Q: The target is an Lrp/AsnC family transcriptional regulator from a Candidatus Bathyarchaeota archaeon.

Target sequence: MLEHFLSFLCSNQQISRSEGNCLEAYILLNAEPGRIWEVAEATLKIEGVKKAHAVAGQFDAVVYVEFPKMEDLGKIIEKIQHLKGVRGTQTLIAIPPTIRK

Starting antibody Fv, numbered sequentially along each chain: VH: DVQLQESGPSLVKPSQTLSLTCSVTGDSVSSNNWSWIRKFPGNRLEYMGYVYSSGSTYYNPSLKSRISITRDTSKNQYYLDLNSVTTEDTATYYCANYDLDYWGQGTLVTVSA VL: DIVLTQSPATLSVTPGNSVSLSCRASQSILRLLHWYQQKSHESPRLLIKAASQLASGIPSRFSGSGSGTDFTLSINSVETEDFGMYFCQQDYDKLDTFGGGTKLEIK

Computed backbone of the complex, before any changes:
């Protein structure tokens, strides 16, 4: 009971759904042309990153993240920005649905 | 098929600017990313910086006030300028691609009065 | 800066024997560690990319392993042409750094 109540599946942290929501964001990034998919692969090793794709368009990759608290998002962004070949990032924070519980 | 070759002076006096040229064959300077590395006496390697195909640069913070990396696409060359050198800048200088799988032969530069 | 510590500084080996060289990073660099060989009067040569990927033209007696902070270069059945300096290098963050090197010499 207590172990289950303290567990949740979000960025390798486990807390109850009622105490901490699993927040979501999309991190759009630009990278040097020769490092786009290498950067995307490196992001997948960062705790909280669930998907990463090279994309066509204004940005070079899209990274989907789940995290328990907003300060964790800041750490993920900082780690991505320090990767060799990353030119910059823009973050889109997902708005929770009204019935999401 | 990519080949890199350093050229420039082998002797530079303290307080002067060290200027080196990397000549590139088998690839276009404007379409790739390029680096400078140096090896000190005693086998310590130091990454100095790079220039992106976009023309943007990154410099080692320890050299940031003294280093400049530039390109000349018409000559298919890129350059290292290191200002205000001291005897501690004596090293073998290498040009290389960004991913460090193609290296020049290296050129020894001695800084001595 | 990410510090790479190589050990041992010198490794003496009889040809035909196998050796392992260590590189330890001051923080996790995932698998973004690369191994180079440098013989006297030559430029560095890439041996292993991304911890374990054998570079083109490199003999299969060379192999790499590890991730995070601890990395190993292994040479199975050392040949006389293998003597020289070995460096690890990381390109995880914007400033590439190199290890201090391991000299492989004949015993």
């Amino acid at each position: 009971m207590l172990e289950h109540f303290l567990s949740f599946l979000c960025s390798n942290q486990q807390i109850s759904r009622s105490e901490g929501n699993c927040l979501e964001a999309y991190i759009l990034l630009n990278a040097e042309p020769g490092r786009i998919w290498e950067v995307a692969e490196a992001t997948l090793k960062i705790e909280g990153v669930k998907k990463a794709h090279a994309v066509a368009g204004q940005f070079d990759a899209v990274v989907y993240v789940e995290f328990p608290k907003m300060e964790d998002l800041g750490k993920i962004i900082e780690k991505i920005q320090h990767l060799k070949g990353v030119r910059g990032t823009q973050t889109l924070i997902a708005i929770p649905p009204t019935i999401r519980k | 098929d990519v080949q890199l070759q350093e050229s420039g002076p082998s002797l530079v006096k303290p307080s002067q600017t060290l200027s080196l040229t990397c000549s590139v064959t088998g690839d276009s300077v404007s379409s790739n990313n390029w680096s400078w590395i140096r090896k000190f006496p005693g086998n310590r390697l130091e990454y100095m910086g790079y220039v992106y195909s976009s023309g943007s640069t990154y410099y080692n913070p320890s050299l940031k006030s003294r280093i400049s990396i530039t390109r000349d696409t018409s000559k298919n060359q890129y350059y290292l300028d290191l200002n205000s050198v001291t005897t501690e800048d004596t090293a073998t200088y290498y040009c290389a691609n960004y991913d460090l799988d193609y290296w020049g032969q290296g050129t020894l530069v001695t800084v001595s009065a | 800066d990410i510090v790479l510590t190589q050990s041992p500084a010198t490794l003496s080996v009889t040809p035909g024997n196998s050796v392992s060289l260590s590189c330890r990073a001051s923080q996790s660099i995932l698998r973004l560690l690369h191994w180079y060989q440098q013989k006297s009067h030559e430029s560095p040569r890439l041996l292993i990319k991304a911890a374990s990927q054998l570079a083109s033209g490199i003999p299969s007696r060379f192999s790499g392993s590890g991730s995070g902070t601890d990395f190993t270069l292994s040479i199975n059945s050392v040949e006389t042409e293998d003597f020289g300096m070995y460096f690890c290098q990381q390109d995880y963050d914007k400033l590439d750094t190199f290890g201090g090197g391991t000299k492989l010499e004949i015993k």

A: All structures and outcomes here are model predictions, and experiments might show different effects on binding.

Q: What does light L30R do in CDR-L1?

A: It underperforms in silico. The edit swaps a hydrophobic side chain for a positive one, but neither version settles into a reliable pose, so contacts cannot explain the result. The starting design remains the parent sequence.

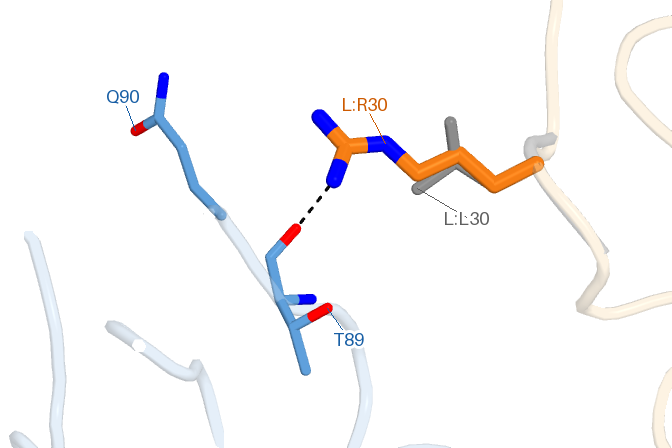
Light L30R near target T89 and Q90, with the old binder overlaid on the new pose; close-ups show old side chains gray, new ones orange and target residues blue. These views use one predicted model apiece and draw its polar contacts as dashes; some don't hold up in repeat predictions, and the text doesn't count them.

Q: And light D91K with light Y92F, in CDR-L3?

A: The pair is predicted to be damaging and is dropped. It reverses a charge and removes a hydroxyl, but placement on the target stays uncertain, and neither edit can be singled out.

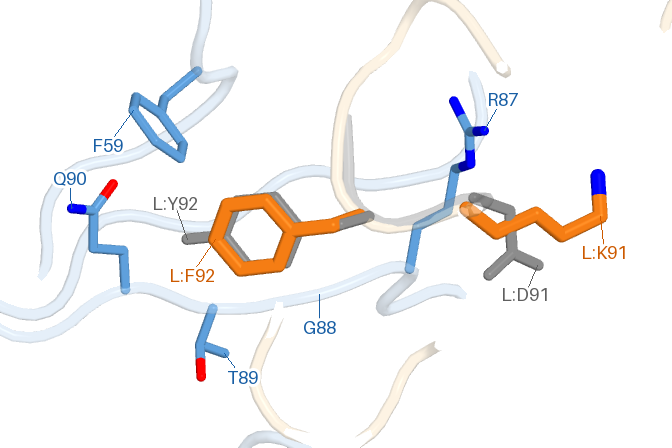
Light D91K and Y92F near target F59 and R87 to Q90, with the old binder overlaid on the new pose.

Q: What about heavy Y98W, in CDR-H3?

A: The modelled interaction gets stronger, and a well-defined pose appears. Heavy W98 rests against target E32, R35, K84 and G85, with a backbone hydrogen bond to K84. Its broad indole ring probably suits the long side chains of this charged patch. The edit enters the parent sequence.

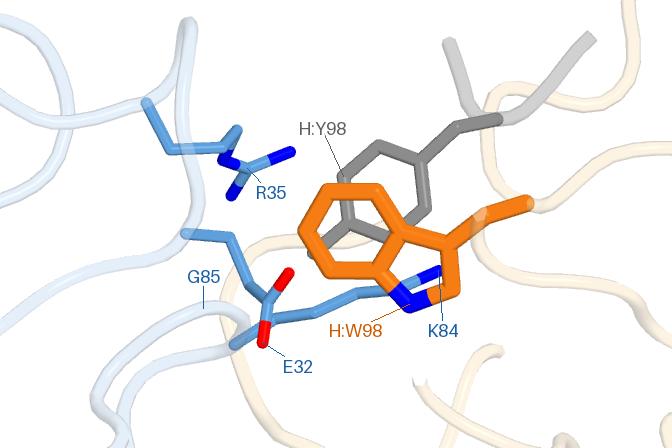
Heavy Y98W with target E32, R35, K84 and G85.

Q: How does light D96E fare in CDR-L3?

A: It is predicted to be advantageous and is kept. Both acids lie against target K84 and form a salt bridge with it. The benefit may come from nearby adjustments: light D91 gains its own bridge to K84, and light K94 gains a hydrogen bond to the target V86 backbone.

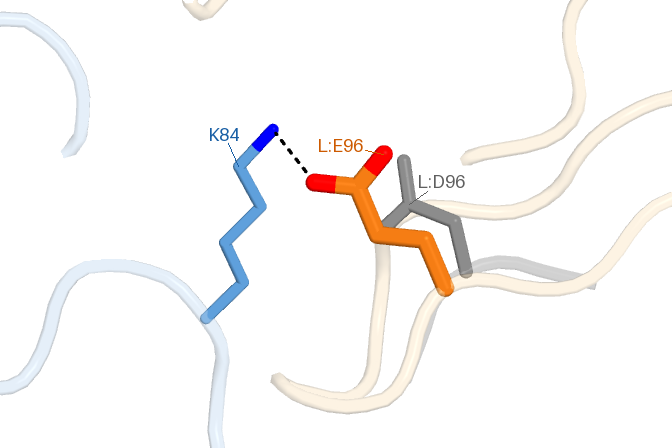
Light D96E with target K84.

Q: What happens with heavy D99N and light D93T?

A: Together they outperform in silico, and both carry forward. Heavy position 99, in CDR-H3, goes from no persistent contact to grazing target K84. Light position 93 already brushes target H82 and K84, and now brushes L83 too. Each edit removes a negative charge, but these faint contacts do not reveal which matters.

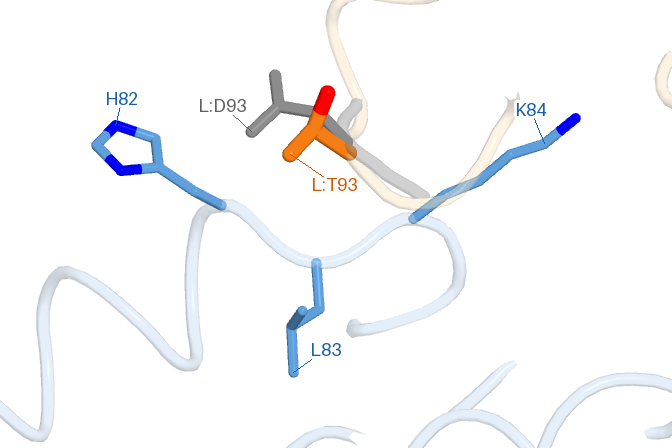
Light D93T with target H82, L83 and K84.

Q: Next come heavy S53G, light L95N and light E96D. What results?

A: The modelled interaction gets stronger, so all three join the parent sequence. Heavy position 53, in CDR-H2, makes no lasting contact either way. Light N95 newly skims target H82, and the restored light D96 keeps the salt bridge to target K84.

Around them, heavy Y50 and light K94 settle against K84 and light T93 against H82, while light D91 loses its K84 bridge. Closer packing may explain the gain, though no single edit can take credit.

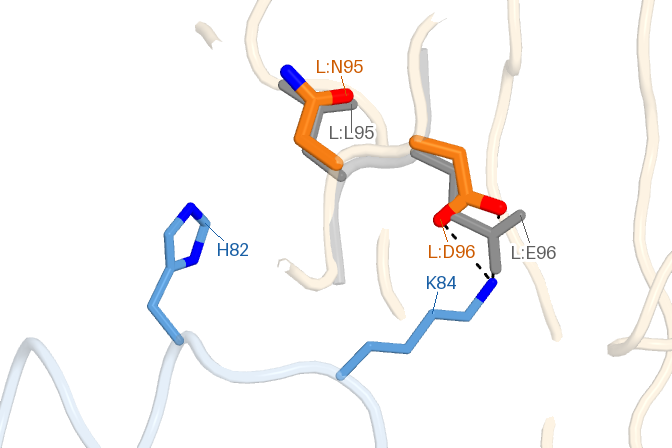
Light E96D and L95N with target H82 and K84.

Q: What does light D91Y do?

A: It is predicted to be severely damaging. Light D91 holds target R35 through a salt bridge and a backbone hydrogen bond, and with tyrosine the pose becomes unreliable. A bulky neutral ring probably cannot replace that compact charge pairing. Aspartate stays.

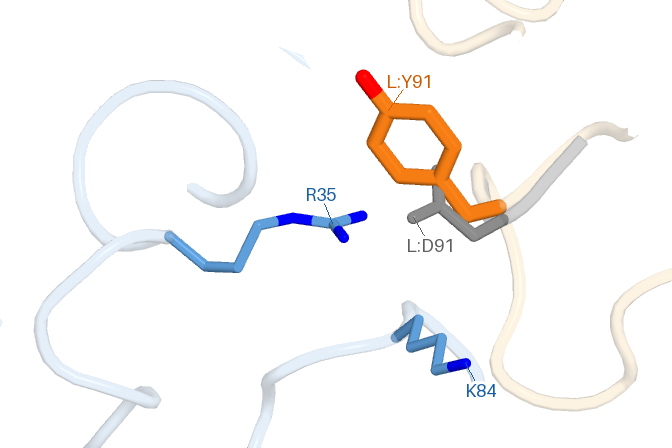
Light D91Y with target R35 and K84, the variant overlaid on the earlier pose.

Q: And light K94L?

A: The modelled interaction gets much weaker, so lysine is retained. Light K94 donates hydrogen bonds to the backbone of target Q81 and V86. Leucine preserves the main-chain bond with target H82 and the packing on H82 and K84, but loses those side-chain bonds and the L83 contact. Lysine's amino group seems important for meeting backbone carbonyls where the target helix ends.

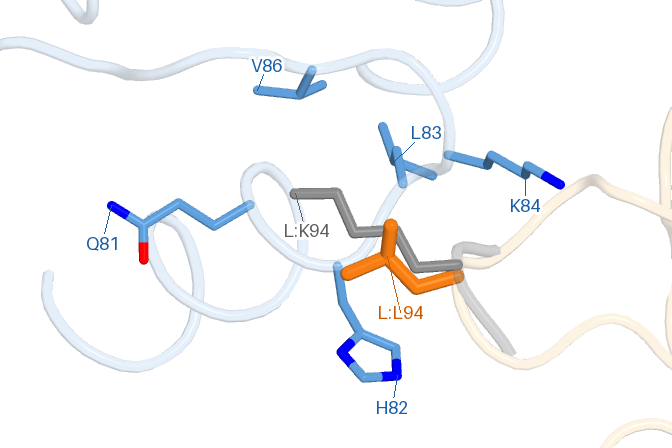
Light K94L with target Q81, H82, L83, K84 and V86.

Q: What about light L32I, Y92N and K94T together?

A: They underperform badly in silico and are discarded. In the parent sequence, light L32 leans on target R35, while light Y92 covers target A42 and L83 and bonds with K84, backbone to backbone. The variant has no dependable pose. Losing light K94 may be enough, given the previous step, so the other edits cannot be judged separately.

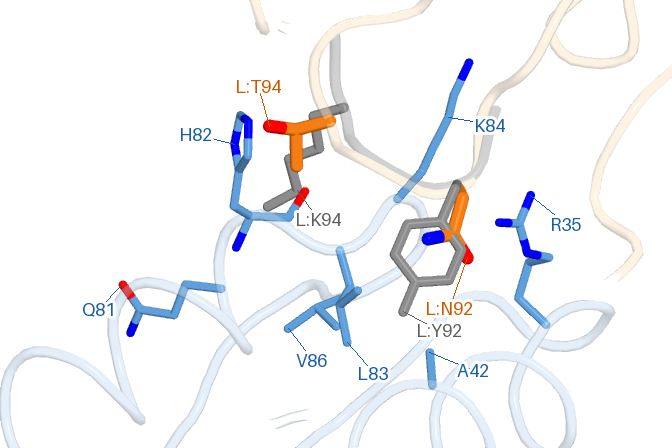
Light K94T and Y92N with target R35, A42, Q81 to K84 and V86, the variant overlaid on the earlier pose.

Q: How do heavy N33Q and light D96E fare?

A: The pair is predicted to be tolerated, with no clear gain, so the parent sequence stands. In CDR-H1, heavy N33 hydrogen-bonds to target E32, whereas the longer glutamine only grazes E32 and K84. Light E96 keeps the K84 salt bridge, but both it and heavy Y50 stop packing there. Glutamate's earlier advantage may depend on its surroundings, or be masked by the other edit.

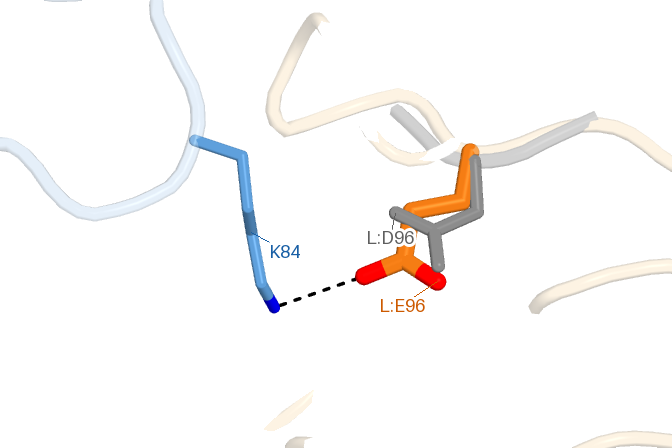
Light D96E with target K84.

Q: What does light T93D do on its own?

A: The modelled interaction gets weaker, and threonine stays. Its packing on target H82 gives way to glancing contacts with H82, L83 and K84. Light K94 also loses packing on H82 and L83, and heavy Y50 on K84. A small neutral side chain seems to fit better, suggesting that light D93T contributed to the earlier paired gain.

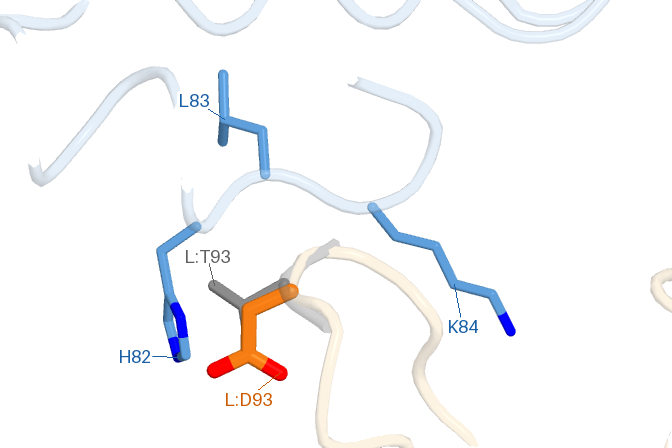
Light T93D with target H82, L83 and K84.

Q: And light L30Y, Y92R and D96E?

A: This combination is predicted to be highly damaging and is set aside. Light L30 had rested on target E41, A42 and K45 along a helix, light Y92 on A42 and L83, and light D96 on K84. No trustworthy pose remains. Since light D96E did no evident harm before, added bulk at 30 or charge at 92 is the likelier cause.

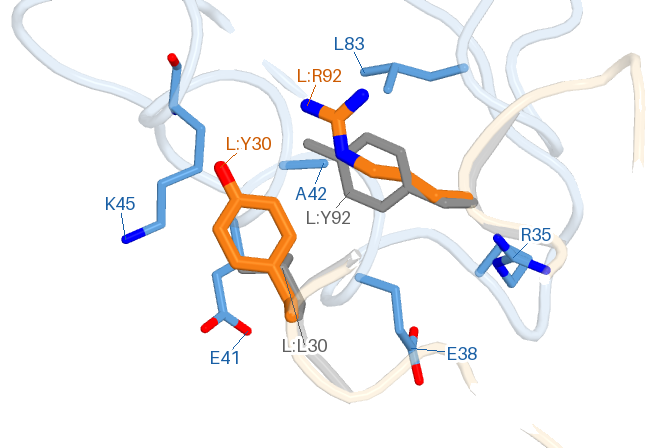
Light Y92R and L30Y with target R35, E38, E41, A42, K45 and L83, the variant overlaid on the earlier pose.

Q: What happens when heavy W98Y accompanies light T93D?

A: The variant underperforms in silico, and neither edit is kept. Tyrosine still meets target E32 and K84 and hydrogen-bonds to the G85 backbone, but lacks tryptophan's packing on R35 and G85. Light D93 maintains contact with target H82 here. Both edits may cost something, as separate steps favor tryptophan and threonine.

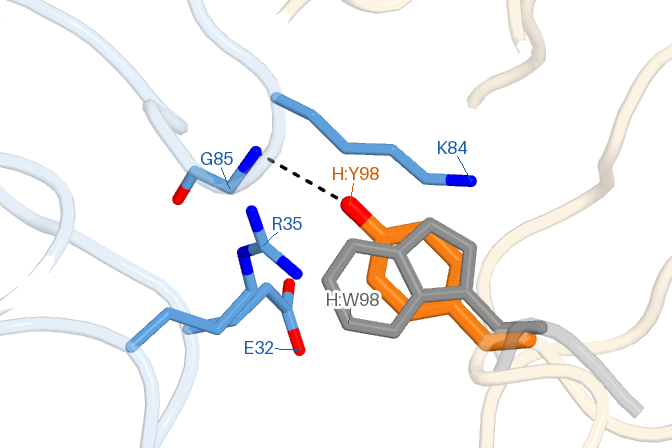
Heavy W98Y with target E32, R35, K84 and G85.

Q: How does light D91E fare?

A: Much weaker is the verdict on the modelled interaction, so aspartate remains. Glutamate keeps the bonds to target R35 and even adds a salt bridge and packing with K84. However, heavy Y50 loses its packing on K84, and light T93 and K94 lose theirs on target H82. The extra methylene may displace its neighbors, so length appears to matter alongside charge.

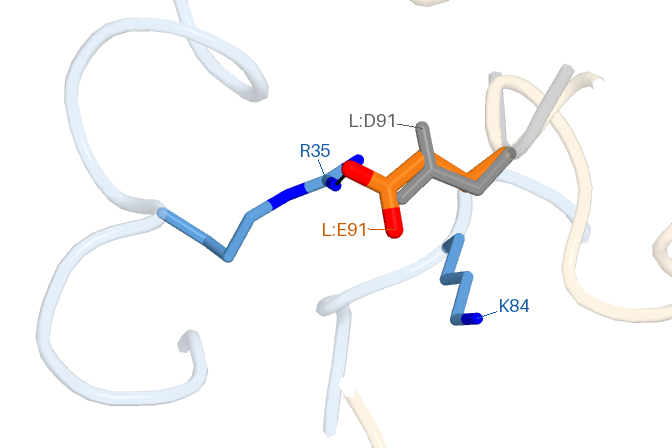
Light D91E with target R35 and K84.

Q: What about heavy W98F?

A: It is predicted to be damaging and is not adopted. Phenylalanine reaches target E32 and K84 but misses R35 and G85. Heavy Y50 also slips off K84, and light T93 off target H82. Like tyrosine, it seems too small to span the patch.

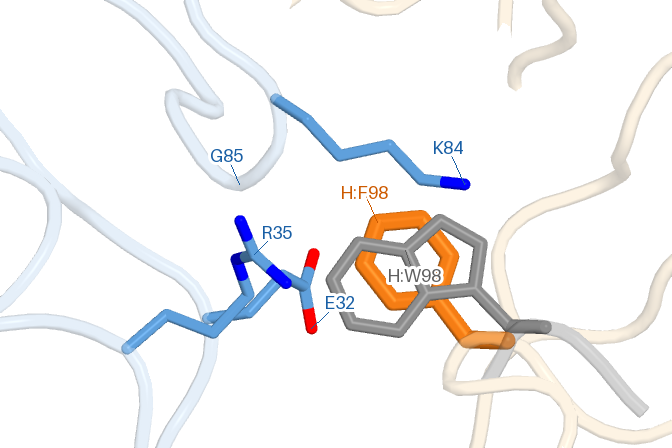
Heavy W98F with target E32, R35, K84 and G85.

Q: And heavy N33S?

A: It outperforms the parent sequence in silico and is kept. Serine preserves the hydrogen bond to target E32 with a shorter side chain. Heavy Y58 gains packing on target H82, while heavy Y52 loses it on E32 and light D96 on K84. The smaller residue may allow better seating, but this mixed exchange does not settle the reason.

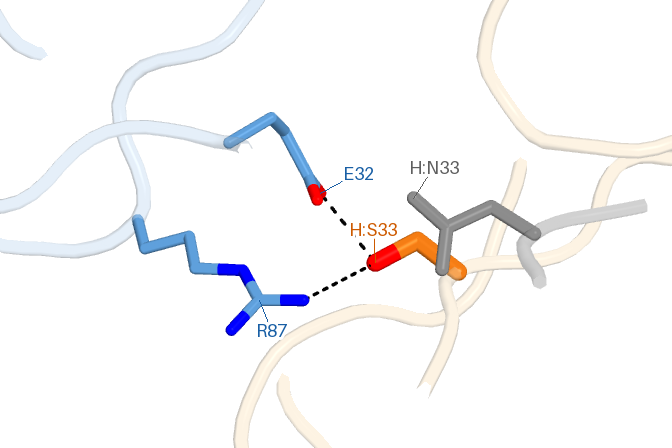
Heavy N33S with target E32 and R87.

Q: Which design comes out best overall?

A: The one carrying heavy N33S, S53G, Y98W and D99N with light D93T and L95N. It far outperforms the start in silico, and its predicted interface is well defined.

Its sequence is: VH: DVQLQESGPSLVKPSQTLSLTCSVTGDSVSSNSWSWIRKFPGNRLEYMGYVYGSGSTYYNPSLKSRISITRDTSKNQYYLDLNSVTTEDTATYYCANWNLDYWGQGTLVTVSA VL: DIVLTQSPATLSVTPGNSVSLSCRASQSILRLLHWYQQKSHESPRLLIKAASQLASGIPSRFSGSGSGTDFTLSINSVETEDFGMYFCQQDYTKNDTFGGGTKLEIK

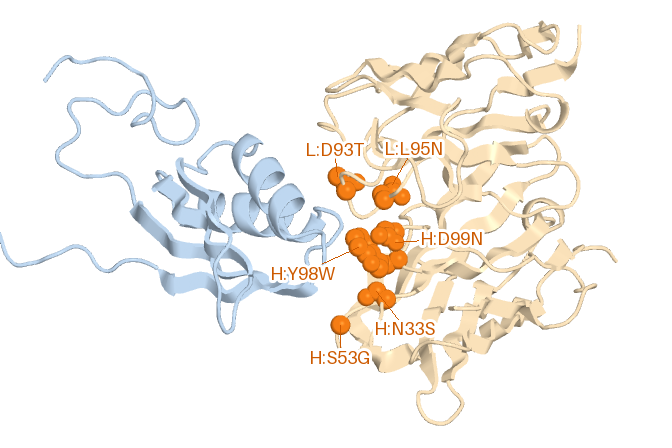
The whole final complex, with the target pale blue, the binder pale orange and side chains that differ from the start as orange spheres.

Q: What does this target want from a binder?

A: The predictions favor a binder that surrounds the target's K84 loop and the neighboring E32 and R35. Heavy 98 wants tryptophan to span them. Light 91 wants aspartate for R35, and light 94 lysine for the Q81 and V86 backbone. Small polar residues suit heavy 33, where serine bonds to E32, and light 93, where threonine meets H82. Either acid at light 96 can pair with K84.

Light L30, R31, L32 and Y92 cover the target helix around E38 to K45, while heavy Y50, Y52 and Y58 contact target K84, R87 and H82 respectively. Their individual preferences are less certain.

The predictions argue against smaller rings at heavy 98, longer or bulkier residues at light 91, aspartate at light 93 and losing the amino group at light 94. An extra salt bridge is no assurance of a gain when the surrounding packing suffers.